Reading a minibinder interface, change by change

The surface this binder covers is almost entirely helical, with aromatic and aliphatic side chains lying among charged ones. It belongs to a DUF4296 domain-containing protein from unclassified Bacteroidota, and the binder has 63 residues.

Target sequence: MRKYLYLSIILLLFACAPEKPKAPADALTQQQMSDVLADMHLADVISSGKMGTDSANQAAVNYREVIYKKHNTNHQQFTESFNFYKEHPILMDSIYAEVITKLSNKETEYRGK

Starting binder: MFRFLYDEISSSSSSSSIKRFFRRLYKKGYASPISKKNLRIVNLLKKNKGGDPEDLLEIIKKD

Predicted complex (target, then binder):
Amino acid sequence: MRKYLYLSIILLLFACAPEKPKAPADALTQQQMSDVLADMHLADVISSGKMGTDSANQAAVNYREVIYKKHNTNHQQFTESFNFYKEHPILMDSIYAEVITKLSNKETEYRGK
Amino acid sequence: MFRFLYDEISSSSSSSSIKRFFRRLYKKGYASPISKKNLRIVNLLKKNKGGDPEDLLEIIKKD
């Protein structure tokens, strides 16, 4: 019976040991987050002009996976990383400042000559 | 409107946490430049490559 009491104490320790500020073990770096978010926000604008067509809806579903593959990540890794950065506003600010810089660079590149 | 991001995080975050994030994104002034730059980029791509969303998204894939 002491083993059940000991197991209950161990379970309480797991519940009472919140390691809140830890990044996920394989979290995306701030640079990787900025890369994914820049593509995601651009793809969102591209697809929003075709709302309500079957082609646009299927394209939107496919492009999330294309973006993840391009950046060597997946839905789980991205969302866990996003949730971490969401709770660290200073880091998230740096990420979004870099997103804006990346989009400015793309705008210049596509404007061309 | 950041529909792709909202859809990706809505299953793993609370509604209040998501609302707080987007409110801060707007308050800090990040949302408007992102929307404006993306609209300009899409218009440039349409001018040079045509307007089919699948063709434009293929450019993102390769970039």

Every structure here, and every gain, loss or tie in affinity, is a computational estimate, not a measurement. Each variant is built on the incumbent, the best design so far, and judged against it. Changes are always in the binder.

Problem. What does F21Q+E54S+L56K do to the starting design?

Solution. Predicted affinity falls. Binder F21 lies against target F82, K86, M92 and Y96, whereas glutamine loses both aromatic partners. K56 still meets target I46, and position 54 has no lasting contact either way. The lost ring is a plausible cause, though not isolated.

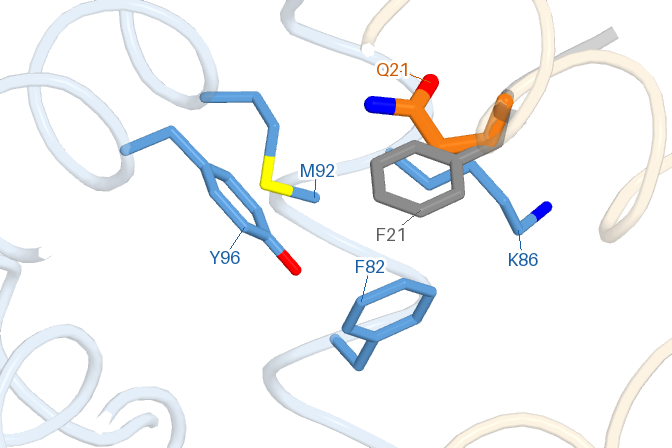
F21Q beside target F82, K86, M92 and Y96, with the old side chain gray, the new orange and the target blue. Only one of the repeated predictions is pictured each time, with dashes for its possible hydrogen bonds; some don't hold up in repeat predictions, and the text doesn't count them.

Problem. How does F21R+R24K+V42I fare?

Solution. Predicted affinity falls steeply. The complex cannot be modelled reliably, so the new contacts are unknown. A charge may be unwelcome in the largely nonpolar site of binder F21, but the other changes could contribute.

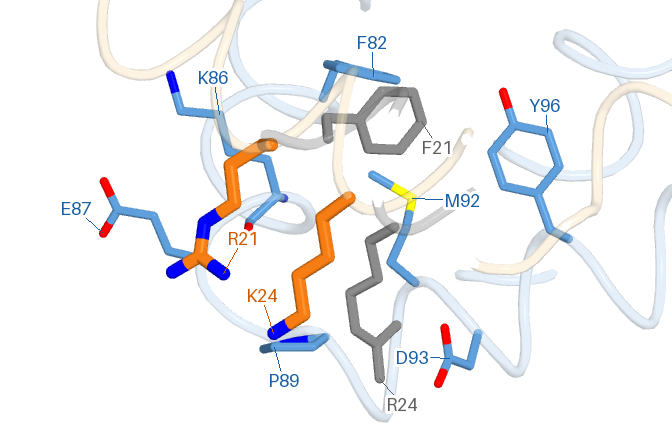
F21R and R24K near target F82, K86, P89, M92, D93 and Y96.

Problem. What follows from K28N+P33D+L44A?

Solution. Predicted affinity holds about level, and the incumbent stays. Binder N28 replaces a salt bridge to target D93 with a hydrogen bond, D33 still touches target I100, and A44 still reaches target Y110 and R111. Keeping the same partners may explain the tolerance.

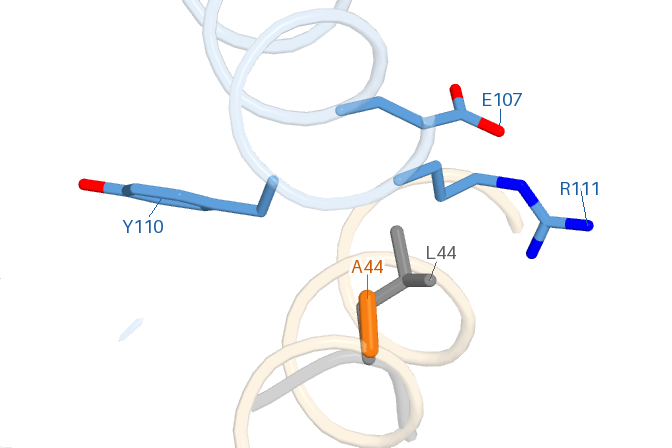
L44A with target E107, Y110 and R111.

Problem. What about L25I+P53R+E58R?

Solution. Predicted affinity falls. Binder I25 keeps target Y96, position 53 only grazes the target before and after, and 58 makes no stable contact. Elsewhere, binder V42 loses target I46 and binder I60 shifts partners, but the contacts offer no clear explanation.

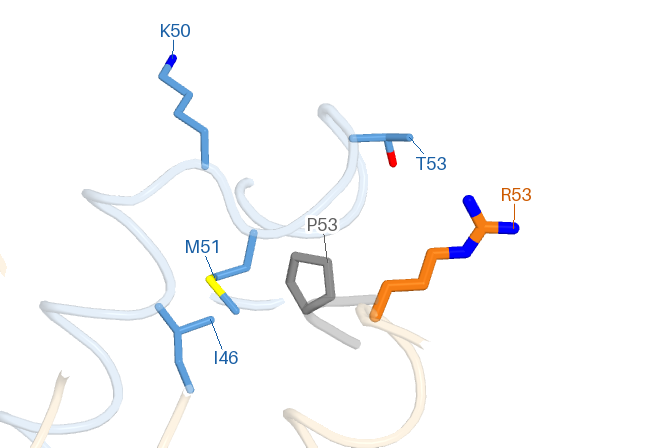
P53R near target I46, K50, M51 and T53.

Problem. Where does F4L+E8R+L57A lead?

Solution. It leads to a fall in predicted affinity. Binder L4 keeps only target A43 and D44 from the phenylalanine's broad footprint, and A57 loses target A43 and I46. Binder E8 pairs with target R64, while R8 puts positive beside positive. Lost packing and repulsion could both matter.

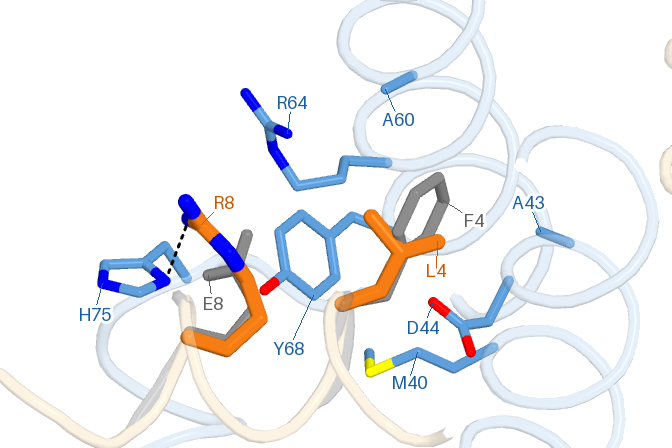
F4L and E8R among target M40, A43, D44, A60, R64, Y68 and H75.

Problem. What does S11Y+K28I+L56K bring?

Solution. Predicted affinity falls. Binder Y11 finds no steady partner, and I28 cannot form the lysine's salt bridge to target D93. K56 remains against target I46; both variants carrying it lose ground, hinting that a charge suits this nonpolar neighbor poorly.

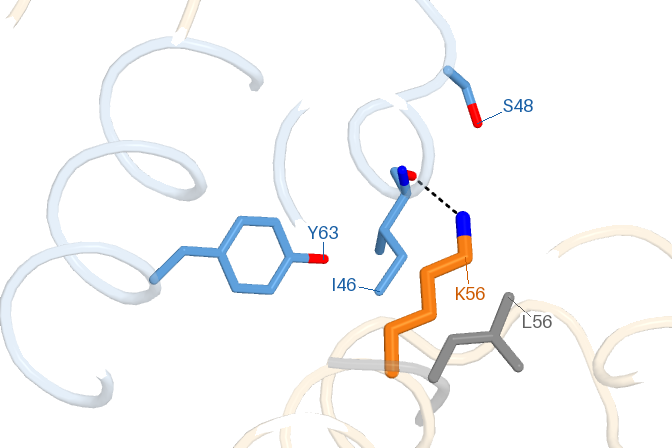
L56K with target I46, S48 and Y63.

Problem. How does K28W+I60A+D63K compare?

Solution. The fall in predicted affinity is large. Binder I60 nestles among target D39, L42, A43 and I46, contacts that alanine forfeits. K63 loses the salt bridge to target K106, and W28 rests on target P89 and D93 without pairing charges. The binder's tail probably loses its anchorage.

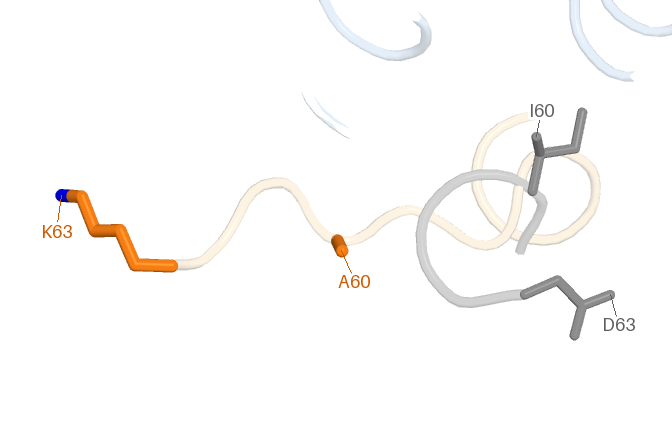
I60A and D63K, with the old binder laid onto the new pose and no target residue near enough to draw.

Problem. What happens with S13A+S17E+P33R?

Solution. Predicted affinity rises, and this variant becomes the incumbent. Binder E17 turns a hydrogen bond with target K86 into a salt bridge, despite target E87 nearby. A13 gives up a hydrogen bond to target N83, and R33 stays on target I100. Binder K37 also gains a salt bridge to target E107. The new charge pairs may outweigh the losses, though no single change can claim the credit.

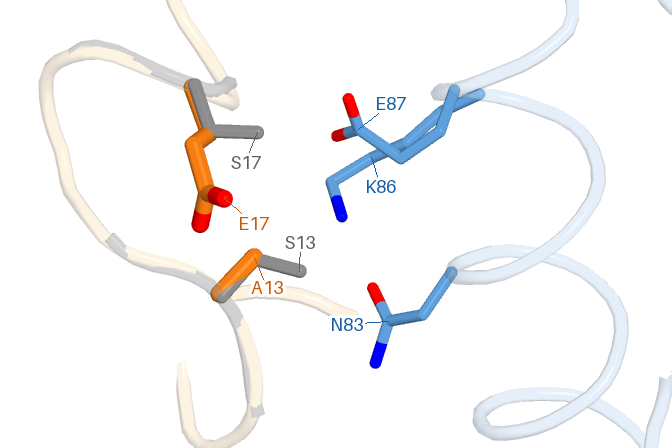
S17E and S13A beside target N83, K86 and E87.

Problem. What does M1Y+I34Y+K61Y do?

Solution. Predicted affinity falls sharply, and no trustworthy binding arrangement emerges. In the incumbent, binder I34 sits among target H41, Y96, V99, I100 and L103, while M1 skims target D44 and K61 touches target V66. Tyrosine may be too bulky at 34, but that remains an inference.

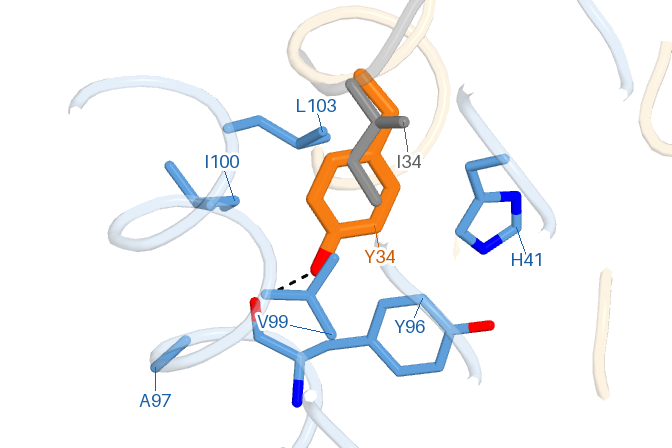
I34Y amid target H41, Y96, A97, V99, I100 and L103.

Problem. What about R24W alone?

Solution. Predicted affinity barely moves, so the change is not kept. The arginine touches target P89 and pairs with D93; tryptophan instead lies against target M92 and D93. New packing, with added hydrogen bonds from binder Y30 to target D93, may offset the lost bridge.

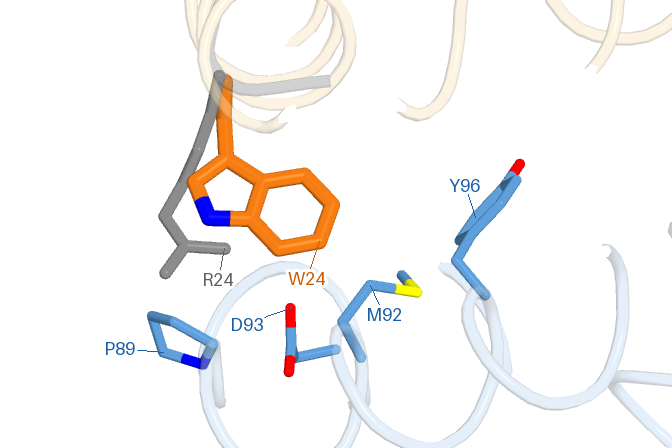
R24W with target P89, M92, D93 and Y96.

Problem. How does E8K fare?

Solution. Predicted affinity falls. Binder E8 forms a salt bridge with target R64 and hydrogen bonds with target Y68 and H75. Lysine loses these and brings a like charge near R64. This lone change, echoing the variant containing E8R, suggests that the site prefers an acid.

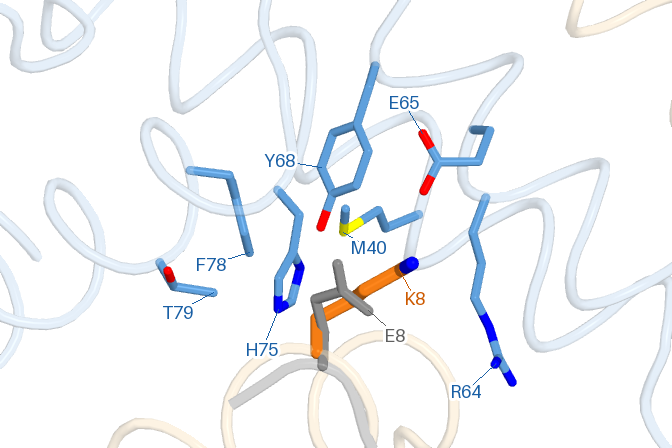
E8K among target M40, R64, E65, Y68, H75, F78 and T79.

Problem. What comes of F2L+E17Q+L25W?

Solution. A steep fall in predicted affinity follows. Binder Q17 loses the salt bridge to target K86, and L2 only brushes target H41, where phenylalanine rested. W25 now reaches H41 as well as target Y96, while binder L5 loses target M40 and H41. Crowding may compound the lost charge.

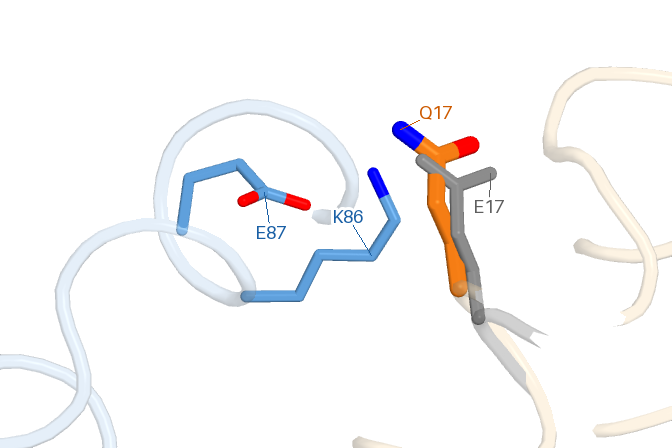
E17Q beside target K86 and E87.

Problem. What does F4L do by itself?

Solution. Predicted affinity is essentially unchanged, and the incumbent stands. Like the phenylalanine, binder L4 contacts target M40, A43, D44 and A60, so a ring seems unnecessary. This points toward E8R or L57A in the earlier loss, although the background now differs.

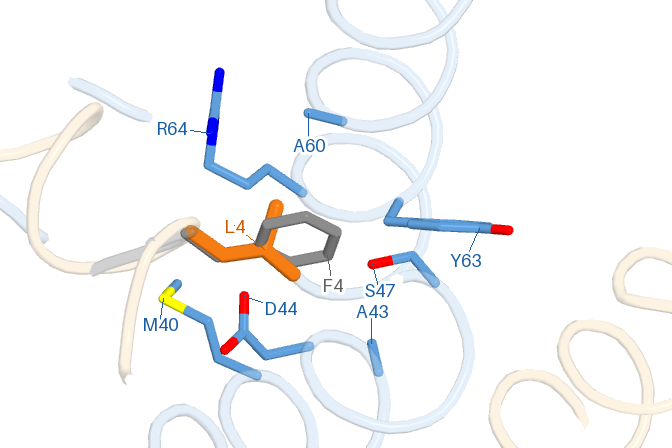
F4L with target M40, A43, D44, S47, A60, Y63 and R64.

Problem. And K62H?

Solution. Predicted affinity rises, making this the incumbent. Neither lysine nor histidine holds any contact with the target. Neighboring binder D63, however, gains a salt bridge to target K70, while also nearing target D39. Removing a positive charge may let the tail settle differently, but the contacts do not establish the cause.

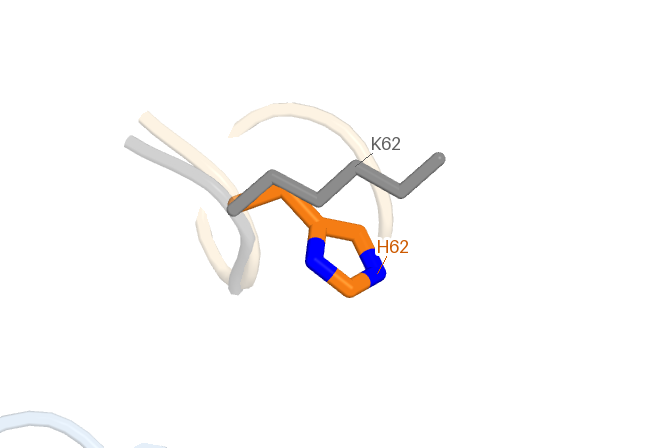
K62H, with no target residue close enough to draw.

Problem. What results from F2K+L56V+D63I?

Solution. Predicted affinity falls a long way. Binder I63 gains nonpolar contacts but surrenders salt bridges to target K70 and K106 and a hydrogen bond to target Y110. K2 leaves target H41, while V56 keeps target I46 and adds Y63. Losses at either end could be responsible.

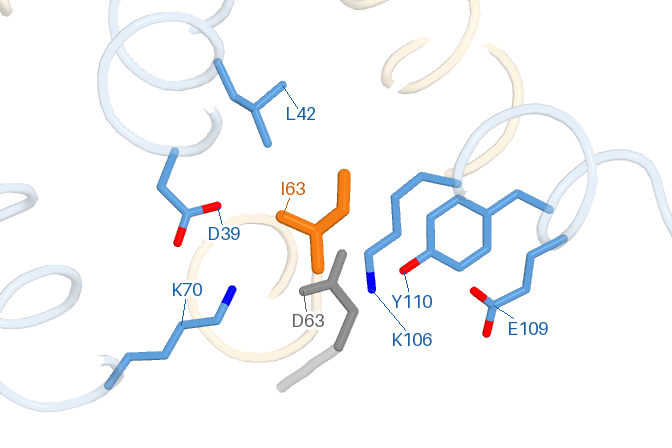
D63I near target D39, L42, K70, K106, E109 and Y110.

Problem. How does I9L compare?

Solution. Predicted affinity stays much the same, and the incumbent remains. Both side chains lie against target F82, which apparently accepts either branching pattern.

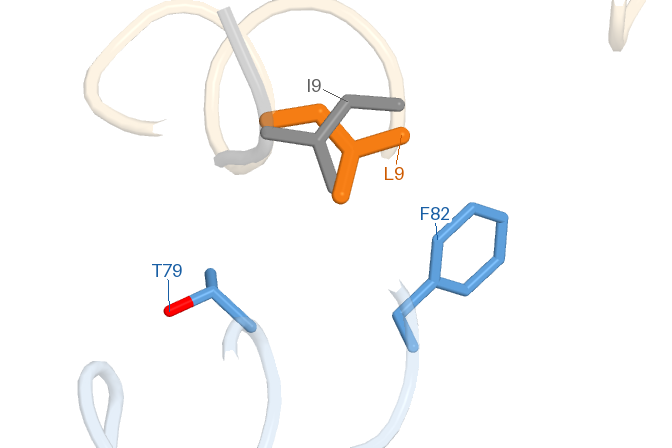
I9L beside target T79 and F82.

Problem. What does E17K+K61R+D63E do?

Solution. Predicted affinity falls. Binder K17 switches its salt bridge from target K86 to E87, and R61 keeps target V66. E63 retains the hydrogen bond to target Y110 but pairs with neither target lysine, so side-chain length may matter alongside charge.

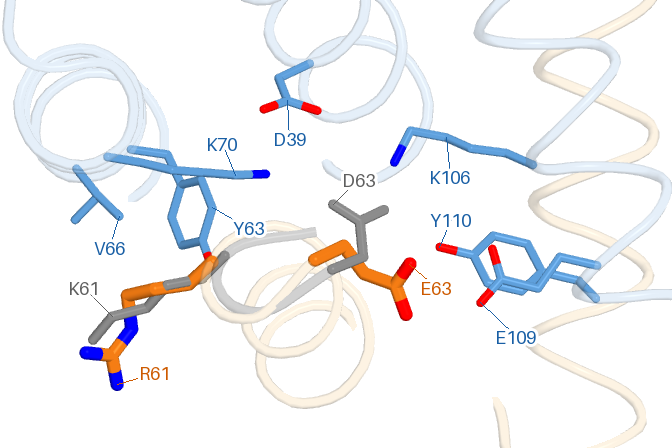
D63E and K61R near target D39, Y63, V66, K70, K106, E109 and Y110.

Problem. Where does E17S+L57V+I59E lead?

Solution. Predicted affinity falls heavily. Binder S17 returns to a hydrogen bond with target K86, and the shorter V57 loses target A43 and I46, as alanine did. E59 adds a hydrogen bond to target Y110 but brings charge into a nonpolar contact. Each could contribute.

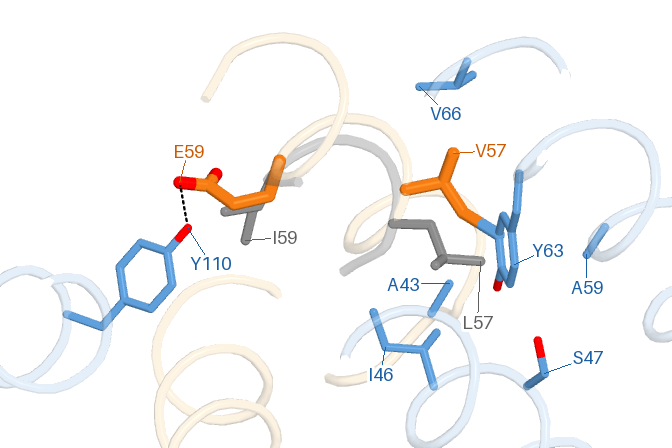
L57V and I59E with target A43, I46, S47, A59, Y63, V66 and Y110.

The best design overall carries S13A+S17E+P33R+K62H. Its predicted affinity is far above the starting design's, and its interface is modelled with confidence.

Final binder: MFRFLYDEISSSASSSEIKRFFRRLYKKGYASRISKKNLRIVNLLKKNKGGDPEDLLEIIKHD

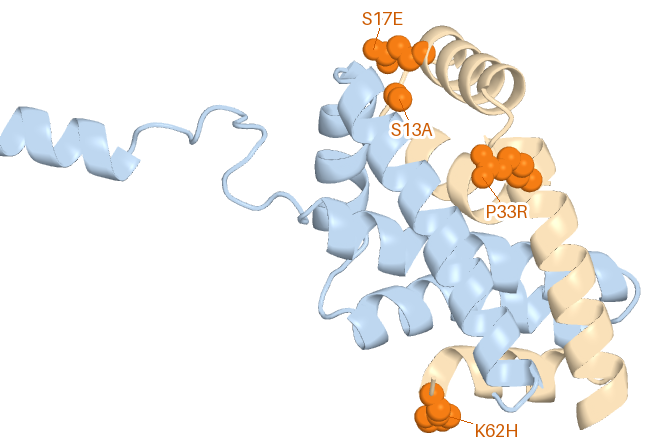
The final complex, with the target pale blue, the binder pale orange and the side chains that differ from the start as orange spheres.

What does this target want? The predictions favor a nonpolar core: binder F21 against target F82, M92 and Y96, binder I34 near target V99, I100 and L103, and binder L57 and I60 over target A43 and I46. Evidence for these comes from combined changes. Binder L5, N38 and I41 also contact the target broadly but are untested. Position 4 accepts phenylalanine or leucine, 9 isoleucine or leucine, and 24 arginine or tryptophan.

Around that core, the predictions favor acids facing the target's bases: binder E8 at target R64, the best isolated case, binder E17 at target K86, and binder D63 at target K70 and K106. They also prefer histidine to lysine at binder 62. They argue against a positive charge at binder 8 and, less directly, against polar residues at 21, a bulky ring at 34, lysine at 56, smaller side chains at 57 or 60, and replacing F2, E17 or D63.